Designing a nanobody against bacterial thioredoxin

An exposed tryptophan beside the active-site cysteines is the landmark of this site on bacterial thioredoxin, the target of a 125-residue nanobody.

Target sequence: MSEKIANLTAETFKLTVNSSQTPVLVDFWAPWCGPCKAIAPILEELAVELNGKLAIAKLNIDEHDSIPAEYGVRAIPTMILFKGGKVAETLVGLMPKETLKAKLKAHLN

Starting nanobody: QVQLQESGGGLVQAGGSLRLSCTTSGFTFDPPPLSWFRQAPGEEREFVGAIRWRTGKTDYADSVEGRFTISRDNAKNTFYLQMNSLKTEDTAVYYCARLGEGWLTAREPEYMDVWGQGTQVTVSS

In silico complex, binder last:
């Protein structure tokens, strides 16, 4: 398990999103989801490249289904960027690293 | 090749019970949720219930909750629909289906990527 990307529970999700001093990207995923597995190494690279500017975390929707329902998540992978505890952007589906990075950087200082 | 095959359909009197089986083949180690749907003549496919294979967590349509139970046998790659207190309105072709990889909800027929052939259940008064 990567030290840079935390695996959230329903409880730690709310704590992490609301208390983080940097934007938080939460990846909603499931172990049976092929595209979710394909984006995982991209997120690992971005966690290193954007360290200090963006925190990245994951939430397994098989284990914690109340949180995705709260945010209207219907498809996976879905990545939600939070700033100050509020949704700044929702990114759905597998995409190239540079596309994802560009979309995220638009919200970073 | 991923395949689903239903069995156990038949004729049963109202108030009776019936158990349907869905045998899975070609599934990977950690399969997505599996669902039962049903379709009466002239109607659209209706969600009956679903199970998350790994956790065993189930979800049911309001019309069947308390009467129908979904269970699994991982060793036999089979999941079941136990139907109790059957009513004439339960008459339908019953289908098992597998949720497509990119979808959260197992309640919608359009999100299923593999369907079984269906098995007829007829409930007589």
């Amino acid at each position: 398990m990567s030290e840079k990307i935390a695996n959230l529970t329903a409880e730690t999700f709310k704590l992490t999103v609301n208390s983080s001093q940097t934007p938080v990207l939460v990846d909603f995923w499931a172990p049976w989801c092929g595209p979710c597995k394909a984006i995982a190494p991209i997120l690992e690279e971005l966690a290193v490249e954007l360290n200090g500017k963006l925190a990245i975390a994951k939430l397994n929707i098989d284990e914690h289904d109340s949180i995705p329902a709260e945010y209207g998540v219907r498809a996976i992978p879905t990545m939600i960027l939070f700033k100050g505890g509020k949704v700044a952007e929702t990114l759905v589906g597998l995409m190239p690293k540079e596309t994802l990075k560009a979309k995220l950087k638009a919200h970073l200082n | 090749q991923v395949q689903l095959q239903e069995s156990g359909g038949g004729l049963v009197q109202a108030g009776g019970s019936l158990r349907l089986s869905c045998t899975t083949s070609g599934f990977t180690f950690d399969p997505p949720p599996l669902s039962w749907f049903r379709q009466a003549p002239g109607e659209e496919r209706e969600f009956v219930g679903a199970i998350r294979w790994r956790t065993g967590k189930t979800d049911y349509a309001d019309s069947v909750e308390g009467r129908f139970t979904i269970s699994r046998d991982n060793a036999k790659n089979t999941f079941y629909l136990q139907m109790n207190s059957l009513k004439t309105e339960d008459t339908a072709v019953y289908y098992c289906a597998r949720l497509g990889e990119g979808w959260l909800t197992a309640r919608e027929p359009e999100y299923m990527d593999v369907w079984g052939q269906g098995t007829q259940v007829t409930v007589s008064s």

Residues are numbered sequentially along each chain, not by an antibody scheme. Every structure here, and every gain, loss or lack of change in affinity, is estimated by computation rather than measured.

At the start, the binder's CDR1 loop rests D30 on target P31, and P32 and P33 on that tryptophan, W32. In CDR2, R52 and K57 form salt bridges with target D62 and D65 respectively. In CDR3, E101, G102 and L104 hydrogen-bond to the target backbone at G34, I76 and R74, while W103 lies against target A75. Each candidate is made from the best design so far, the parent, and compared with it.

Q: What happens with D30N in CDR1 plus T105Y and M112Y in CDR3?

A: Predicted affinity decreases. Of the three original residues, only D30 holds a steady contact, with target P31. The candidate cannot be placed reliably on the target, so contacts do not explain the loss.

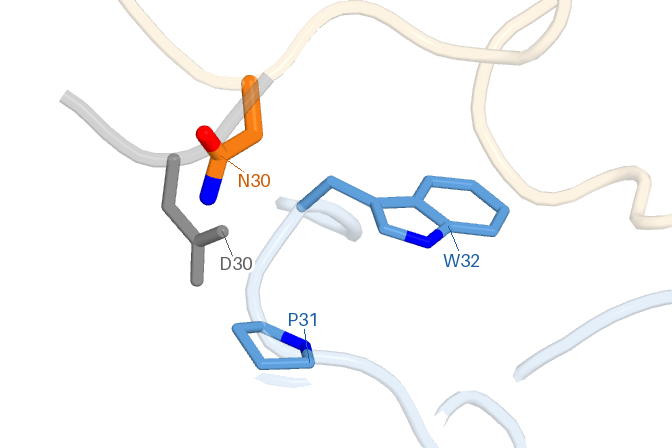
D30N near target P31 and W32, with the old side chain gray, the new one orange and target residues blue. Throughout, dashed lines are the polar contacts of just the one model drawn; some don't hold up in repeat predictions, and the text doesn't count them.

Q: How does the binder fare with P32W in CDR1 and G100M and E101W in CDR3?

A: Predicted affinity decreases sharply. In the parent, P32 rests on target W32, G100 grazes it, and E101 meets target G34 and P35. Three larger side chains may crowd this patch, though no dependable pose shows it.

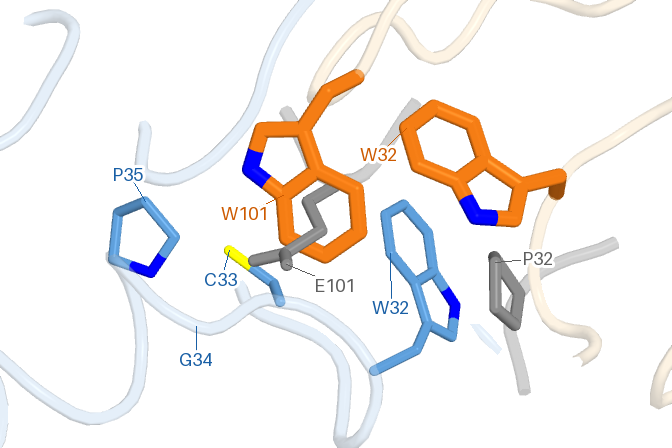
Binder E101W and P32W beside target W32, C33, G34 and P35.

Q: What does D30N do alone?

A: Predicted affinity is essentially unchanged, and the parent stays. Aspartate sits against target P31, whereas the similarly sized, neutral asparagine only brushes target P31 and W32. The charge seems to matter little here.

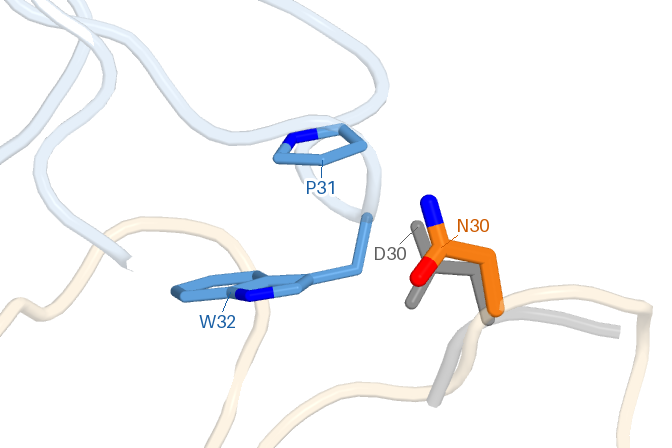
D30N beside target P31 and W32.

Q: What follows from L34I in CDR1 with L104Y and A106G in CDR3?

A: There is a decrease in predicted affinity. Binder L34 and A106 have no lasting contacts, but L104 nestles among target I61, P68 and V73 through I76. Tyrosine may be too large for that space, although the candidate's placement is uncertain and no substitution is isolated.

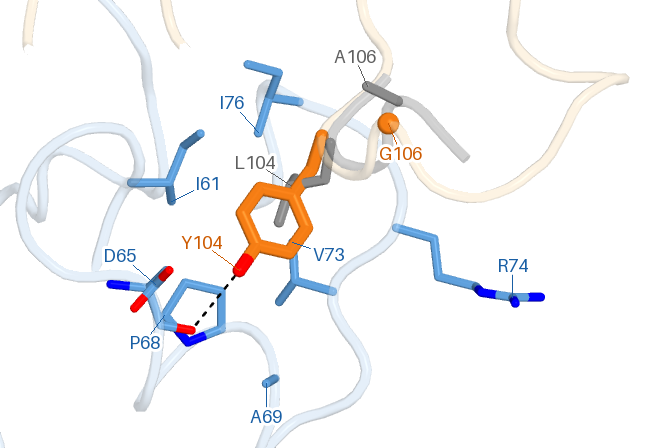
L104Y and A106G with target I61, P68, V73, R74 and I76.

Q: What if D30N and T105Y come with Y111E in CDR3?

A: Predicted affinity increases greatly, and this candidate becomes the parent. Where T105 had no stable contact, Y105 lies against target D65 and A69 and hydrogen-bonds to their backbone. Binder Y111 only skimmed target R74, but the negatively charged E111 forms a salt bridge with it. N30 stays on target P31.

Elsewhere, binder R52 adds a salt bridge to target D65 and R54 settles against target E63, while L104 leaves target A75 and I76. The first candidate shares D30N and T105Y, so the contrast comes from including Y111E, omitting M112Y, or both.

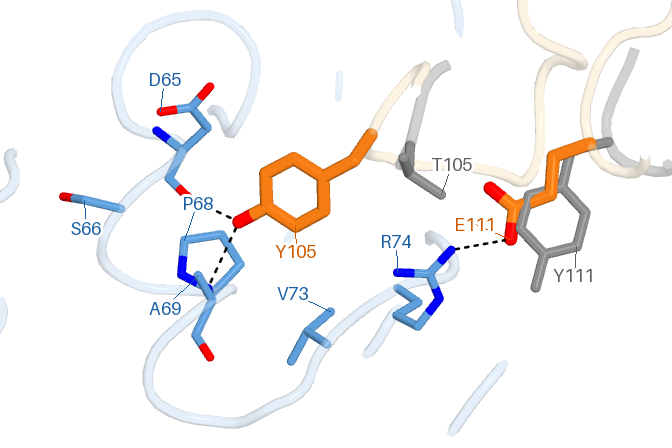
T105Y and Y111E with target D65, P68, A69 and R74.

Q: What is the effect of N30F in CDR1 with R52N and R54Y in CDR2?

A: Predicted affinity decreases steeply. The parent's N30 touches target P31, and its two arginines pair with the target's acidic D62, D65 and E63. No trustworthy pose emerges, but removing both positive charges is a plausible cause.

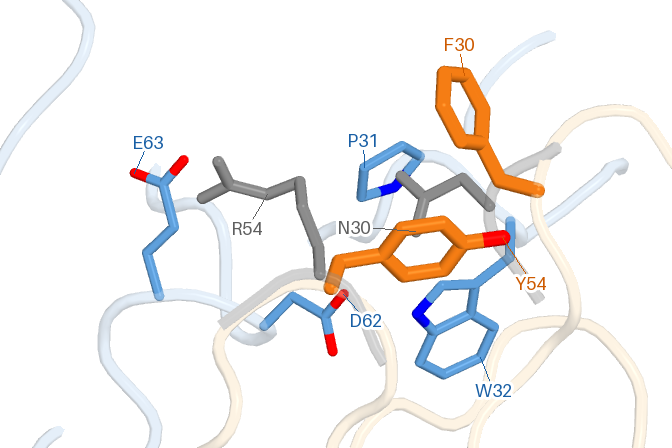
R54Y and N30F, laid onto the parent's pose, with target P31, W32, D62 and E63.

Q: How does the binder respond to Y105S?

A: A large decrease in predicted affinity results. Serine keeps a hydroxyl but is probably too short to replace tyrosine against target D65 and A69. The model no longer settles on a clear binding arrangement.

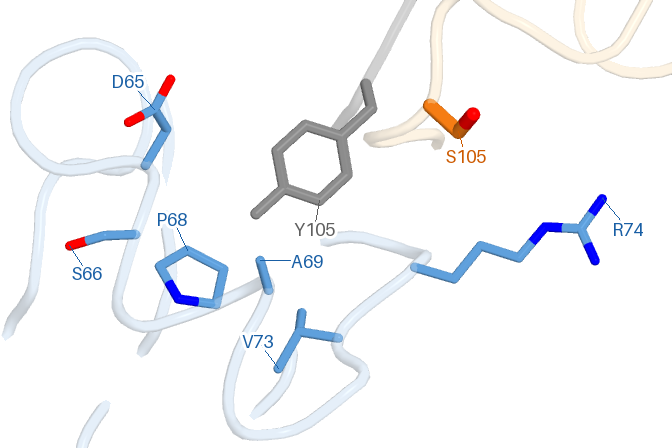
Y105S with target D65, P68 and A69.

Q: What do L104A, E108S and E111L do together in CDR3?

A: They decrease predicted affinity. A104 keeps the backbone hydrogen bond to target R74 but gives up leucine's contacts with target I61, P68 and V73. Position 108 grazes R74 either way, and uncharged L111 cannot form the salt bridge. Binder Y105 gains contact with R74, but both it and R52 lose bonds to target D65. The separate contributions cannot be read from this candidate.

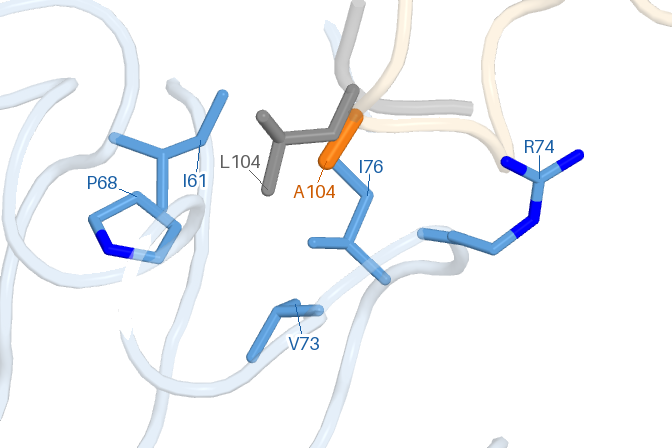
L104A with target I61, P68, V73, R74 and I76.

Q: What about G102Y, Y105R and E108D in the same loop?

A: Predicted affinity decreases markedly. In the parent, G102 bonds backbone to backbone with target I76, Y105 covers target D65 and A69, and E108 hardly reaches target R74. Bulk at 102 or losing the ring at 105 could be responsible, but the new contacts are unresolved.

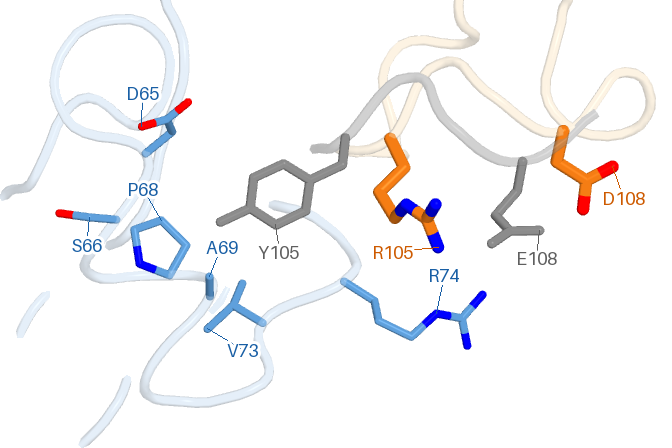
Y105R and E108D with target D65, A69 and R74.

Q: Where do N30D, G102T and Y105T lead?

A: Predicted affinity decreases. T102 preserves the bond to target I76 and adds contact with target P35, but T105 loses tyrosine's hold on target D65 and A69. D30 still touches target P31 while putting a negative charge near target D62. Binder L104 regains target A75 and I76, whereas R52 loses its salt bridge to D65.

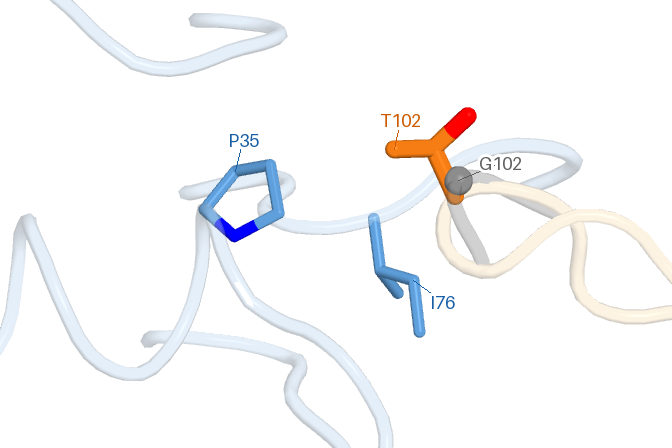
G102T with target P35 and I76.

Q: How does R54N in CDR2 combine with G102Y and L104W in CDR3?

A: The combination strongly decreases predicted affinity. It removes the charge that pairs with target E63 and puts large rings where CDR3 meets the target backbone at I76 and R74. Crowding is a reasonable guess, with no reliable pose to confirm it.

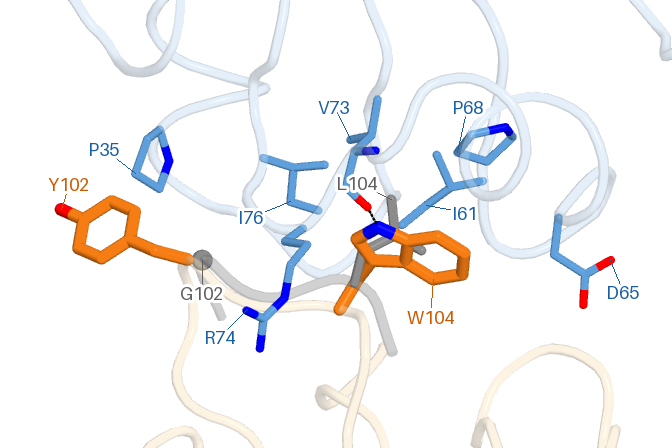
L104W and G102Y with target P35, I61, P68, R74 and I76.

Q: What does Y105W do?

A: Predicted affinity holds about level, and the parent keeps tyrosine. Tryptophan lies across target D65, P68, A69 and R74, and hydrogen-bonds to the backbone of V73 instead of D65 and A69. Set beside serine, this suggests that a broad aromatic face matters more than a particular hydrogen bond.

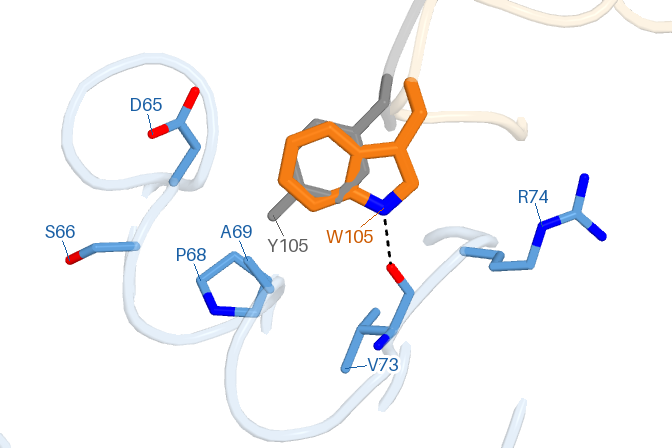
Y105W with target D65, P68, A69, V73 and R74.

Q: What does L104A do alone?

A: Predicted affinity increases substantially, making this candidate the parent. Alanine gives up target I61, P68 and V73 but keeps both its packing and its backbone bond with target R74, which binder W103 now also touches. A smaller side chain may let the loop sit more comfortably, though the contacts do not fully explain the gain. The earlier decrease with L104A now points to its companions, E108S and E111L.

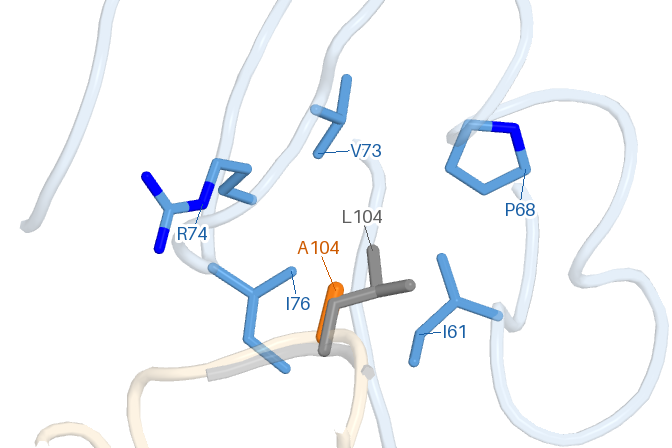
L104A among target I61, P68, V73, R74 and I76.

Q: What comes of P31V, R52N and E111N, one in each CDR?

A: Predicted affinity decreases heavily. Binder position 31 only brushes target W32 before and after. N52 offers a hydrogen bond to target D62 in place of salt bridges to D62 and D65, and N111 loses target R74. Binder Y105 also leaves D65. A new salt bridge from binder R54 to D62 apparently cannot make up for these losses.

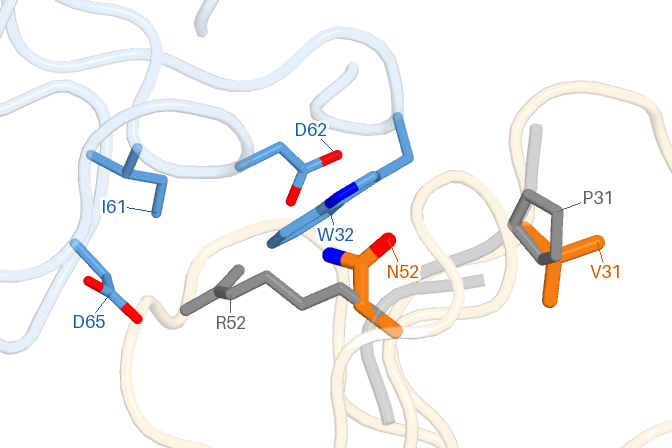
Binder R52N and P31V with target W32, I61, D62 and D65.

Q: How does the binder's P32W fare by itself?

A: It decreases predicted affinity. Both proline and tryptophan rest against target W32, so the contacts leave this unexplained. Proline's rigid ring may help to shape CDR1.

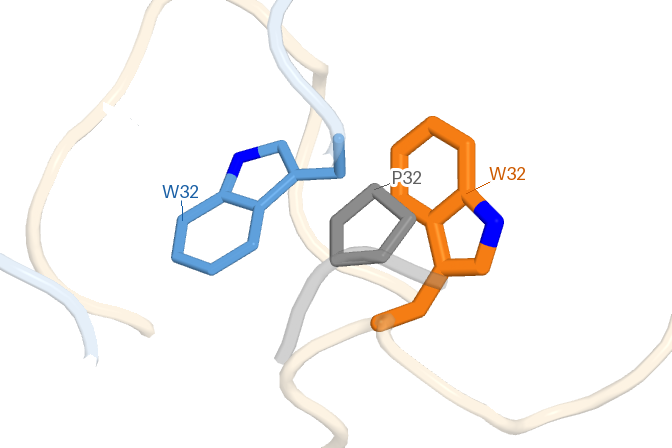
Binder P32W beside target W32.

Q: What happens with P31Y in CDR1, T55H in CDR2 and E110Y in CDR3?

A: Predicted affinity decreases. Binder Y31, like the proline, skims target W32. H55 presses on target E63, which threonine only grazed, and Y110 brushes target R74 where glutamate had no steady partner. Packing also grows around target P31, W32 and P35, so more contact need not mean a better prediction, and the cause is unclear.

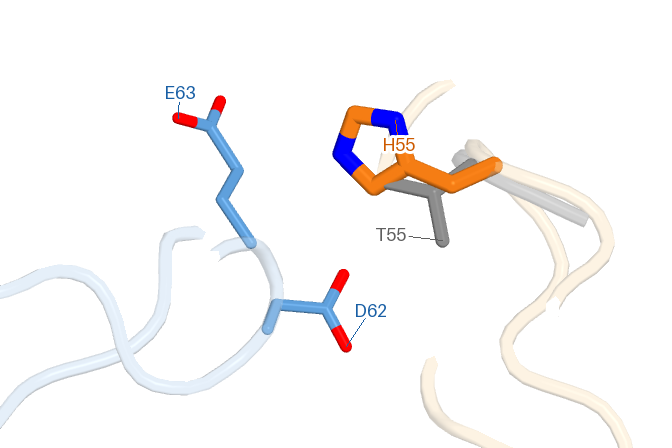
T55H with target D62 and E63.

Q: What is the result of W103E, A104W and E110Q in CDR3?

A: Predicted affinity shows a large decrease. The parent's W103 lies on target R74 and A75, A104 bonds to R74, and E110 has no regular contact. The candidate's pose is uncertain, but losing the ring at 103 or adding one at 104 could disturb this close fit.

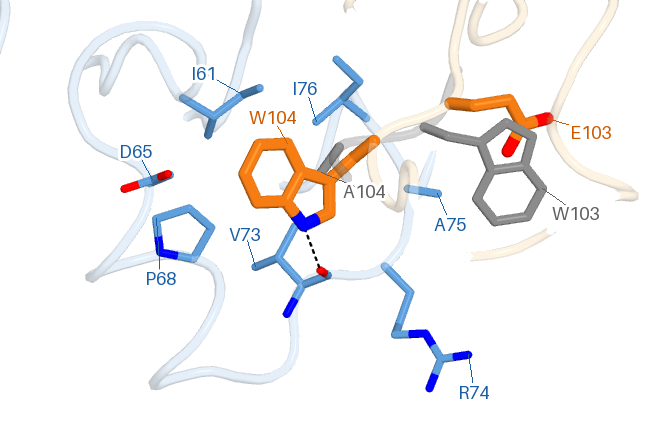
A104W and W103E with target I61, P68, R74 and A75.

Q: What does Y105S do in a parent that carries A104?

A: Predicted affinity decreases. Tyrosine's contacts with target D65, P68 and A69 disappear, leaving serine just within reach of target R74. Binder A104 picks up target V73, but R52 loses its salt bridge to D65. The penalty is milder than in the earlier parent, yet again suggests that the ring matters.

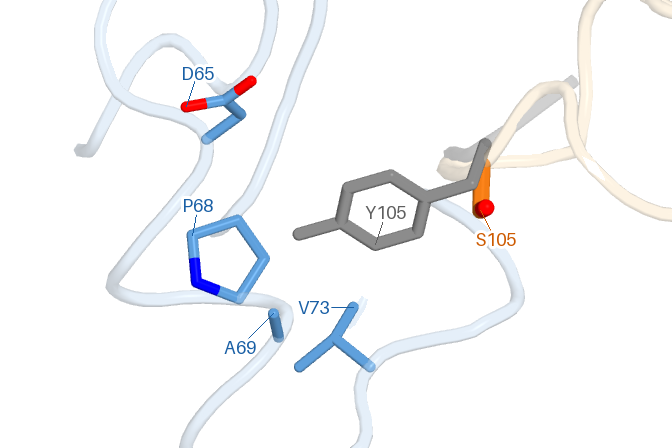
Y105S with target D65, P68, A69 and V73.

The best design overall carries D30N, L104A, T105Y and Y111E. Its predicted affinity is far higher than that of the starting nanobody, and its interface is modelled with confidence.

Final nanobody: QVQLQESGGGLVQAGGSLRLSCTTSGFTFNPPPLSWFRQAPGEEREFVGAIRWRTGKTDYADSVEGRFTISRDNAKNTFYLQMNSLKTEDTAVYYCARLGEGWAYAREPEEMDVWGQGTQVTVSS

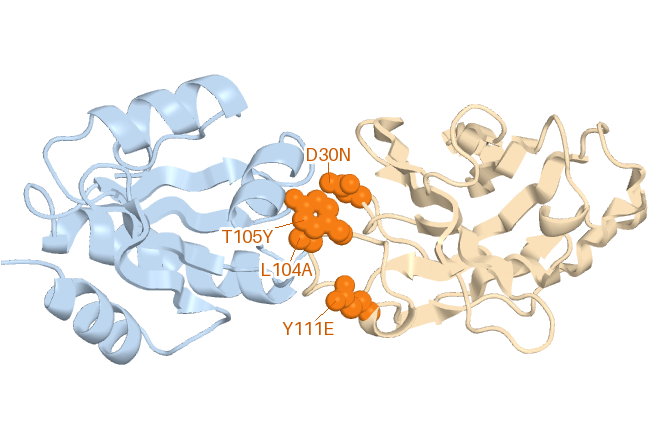
The whole final complex, with the target pale blue, the binder pale orange and the side chains that differ from the start as orange spheres.

Against this target, the predictions favor a CDR3 that runs close to the target backbone, with G102 bonded to target I76, A104 bonded to target R74, and W103 lying on R74 and A75. Single substitutions give the clearest lessons: position 104 does best with small alanine, and position 105 with an aromatic ring, tyrosine or tryptophan, against the target helix at D65, P68 and A69. In CDR1, proline is preferred to tryptophan at 32, facing target W32, while position 30 accepts aspartate or asparagine.

The predictions also favor complementary charges, with binder R52 and R54 facing target D62, D65 and E63, and binder E111 facing target R74, although this evidence comes from combined substitutions. They argue against neutralizing those charges, shrinking position 105, or placing bulky rings at binder position 32 and probably at 102 and 104.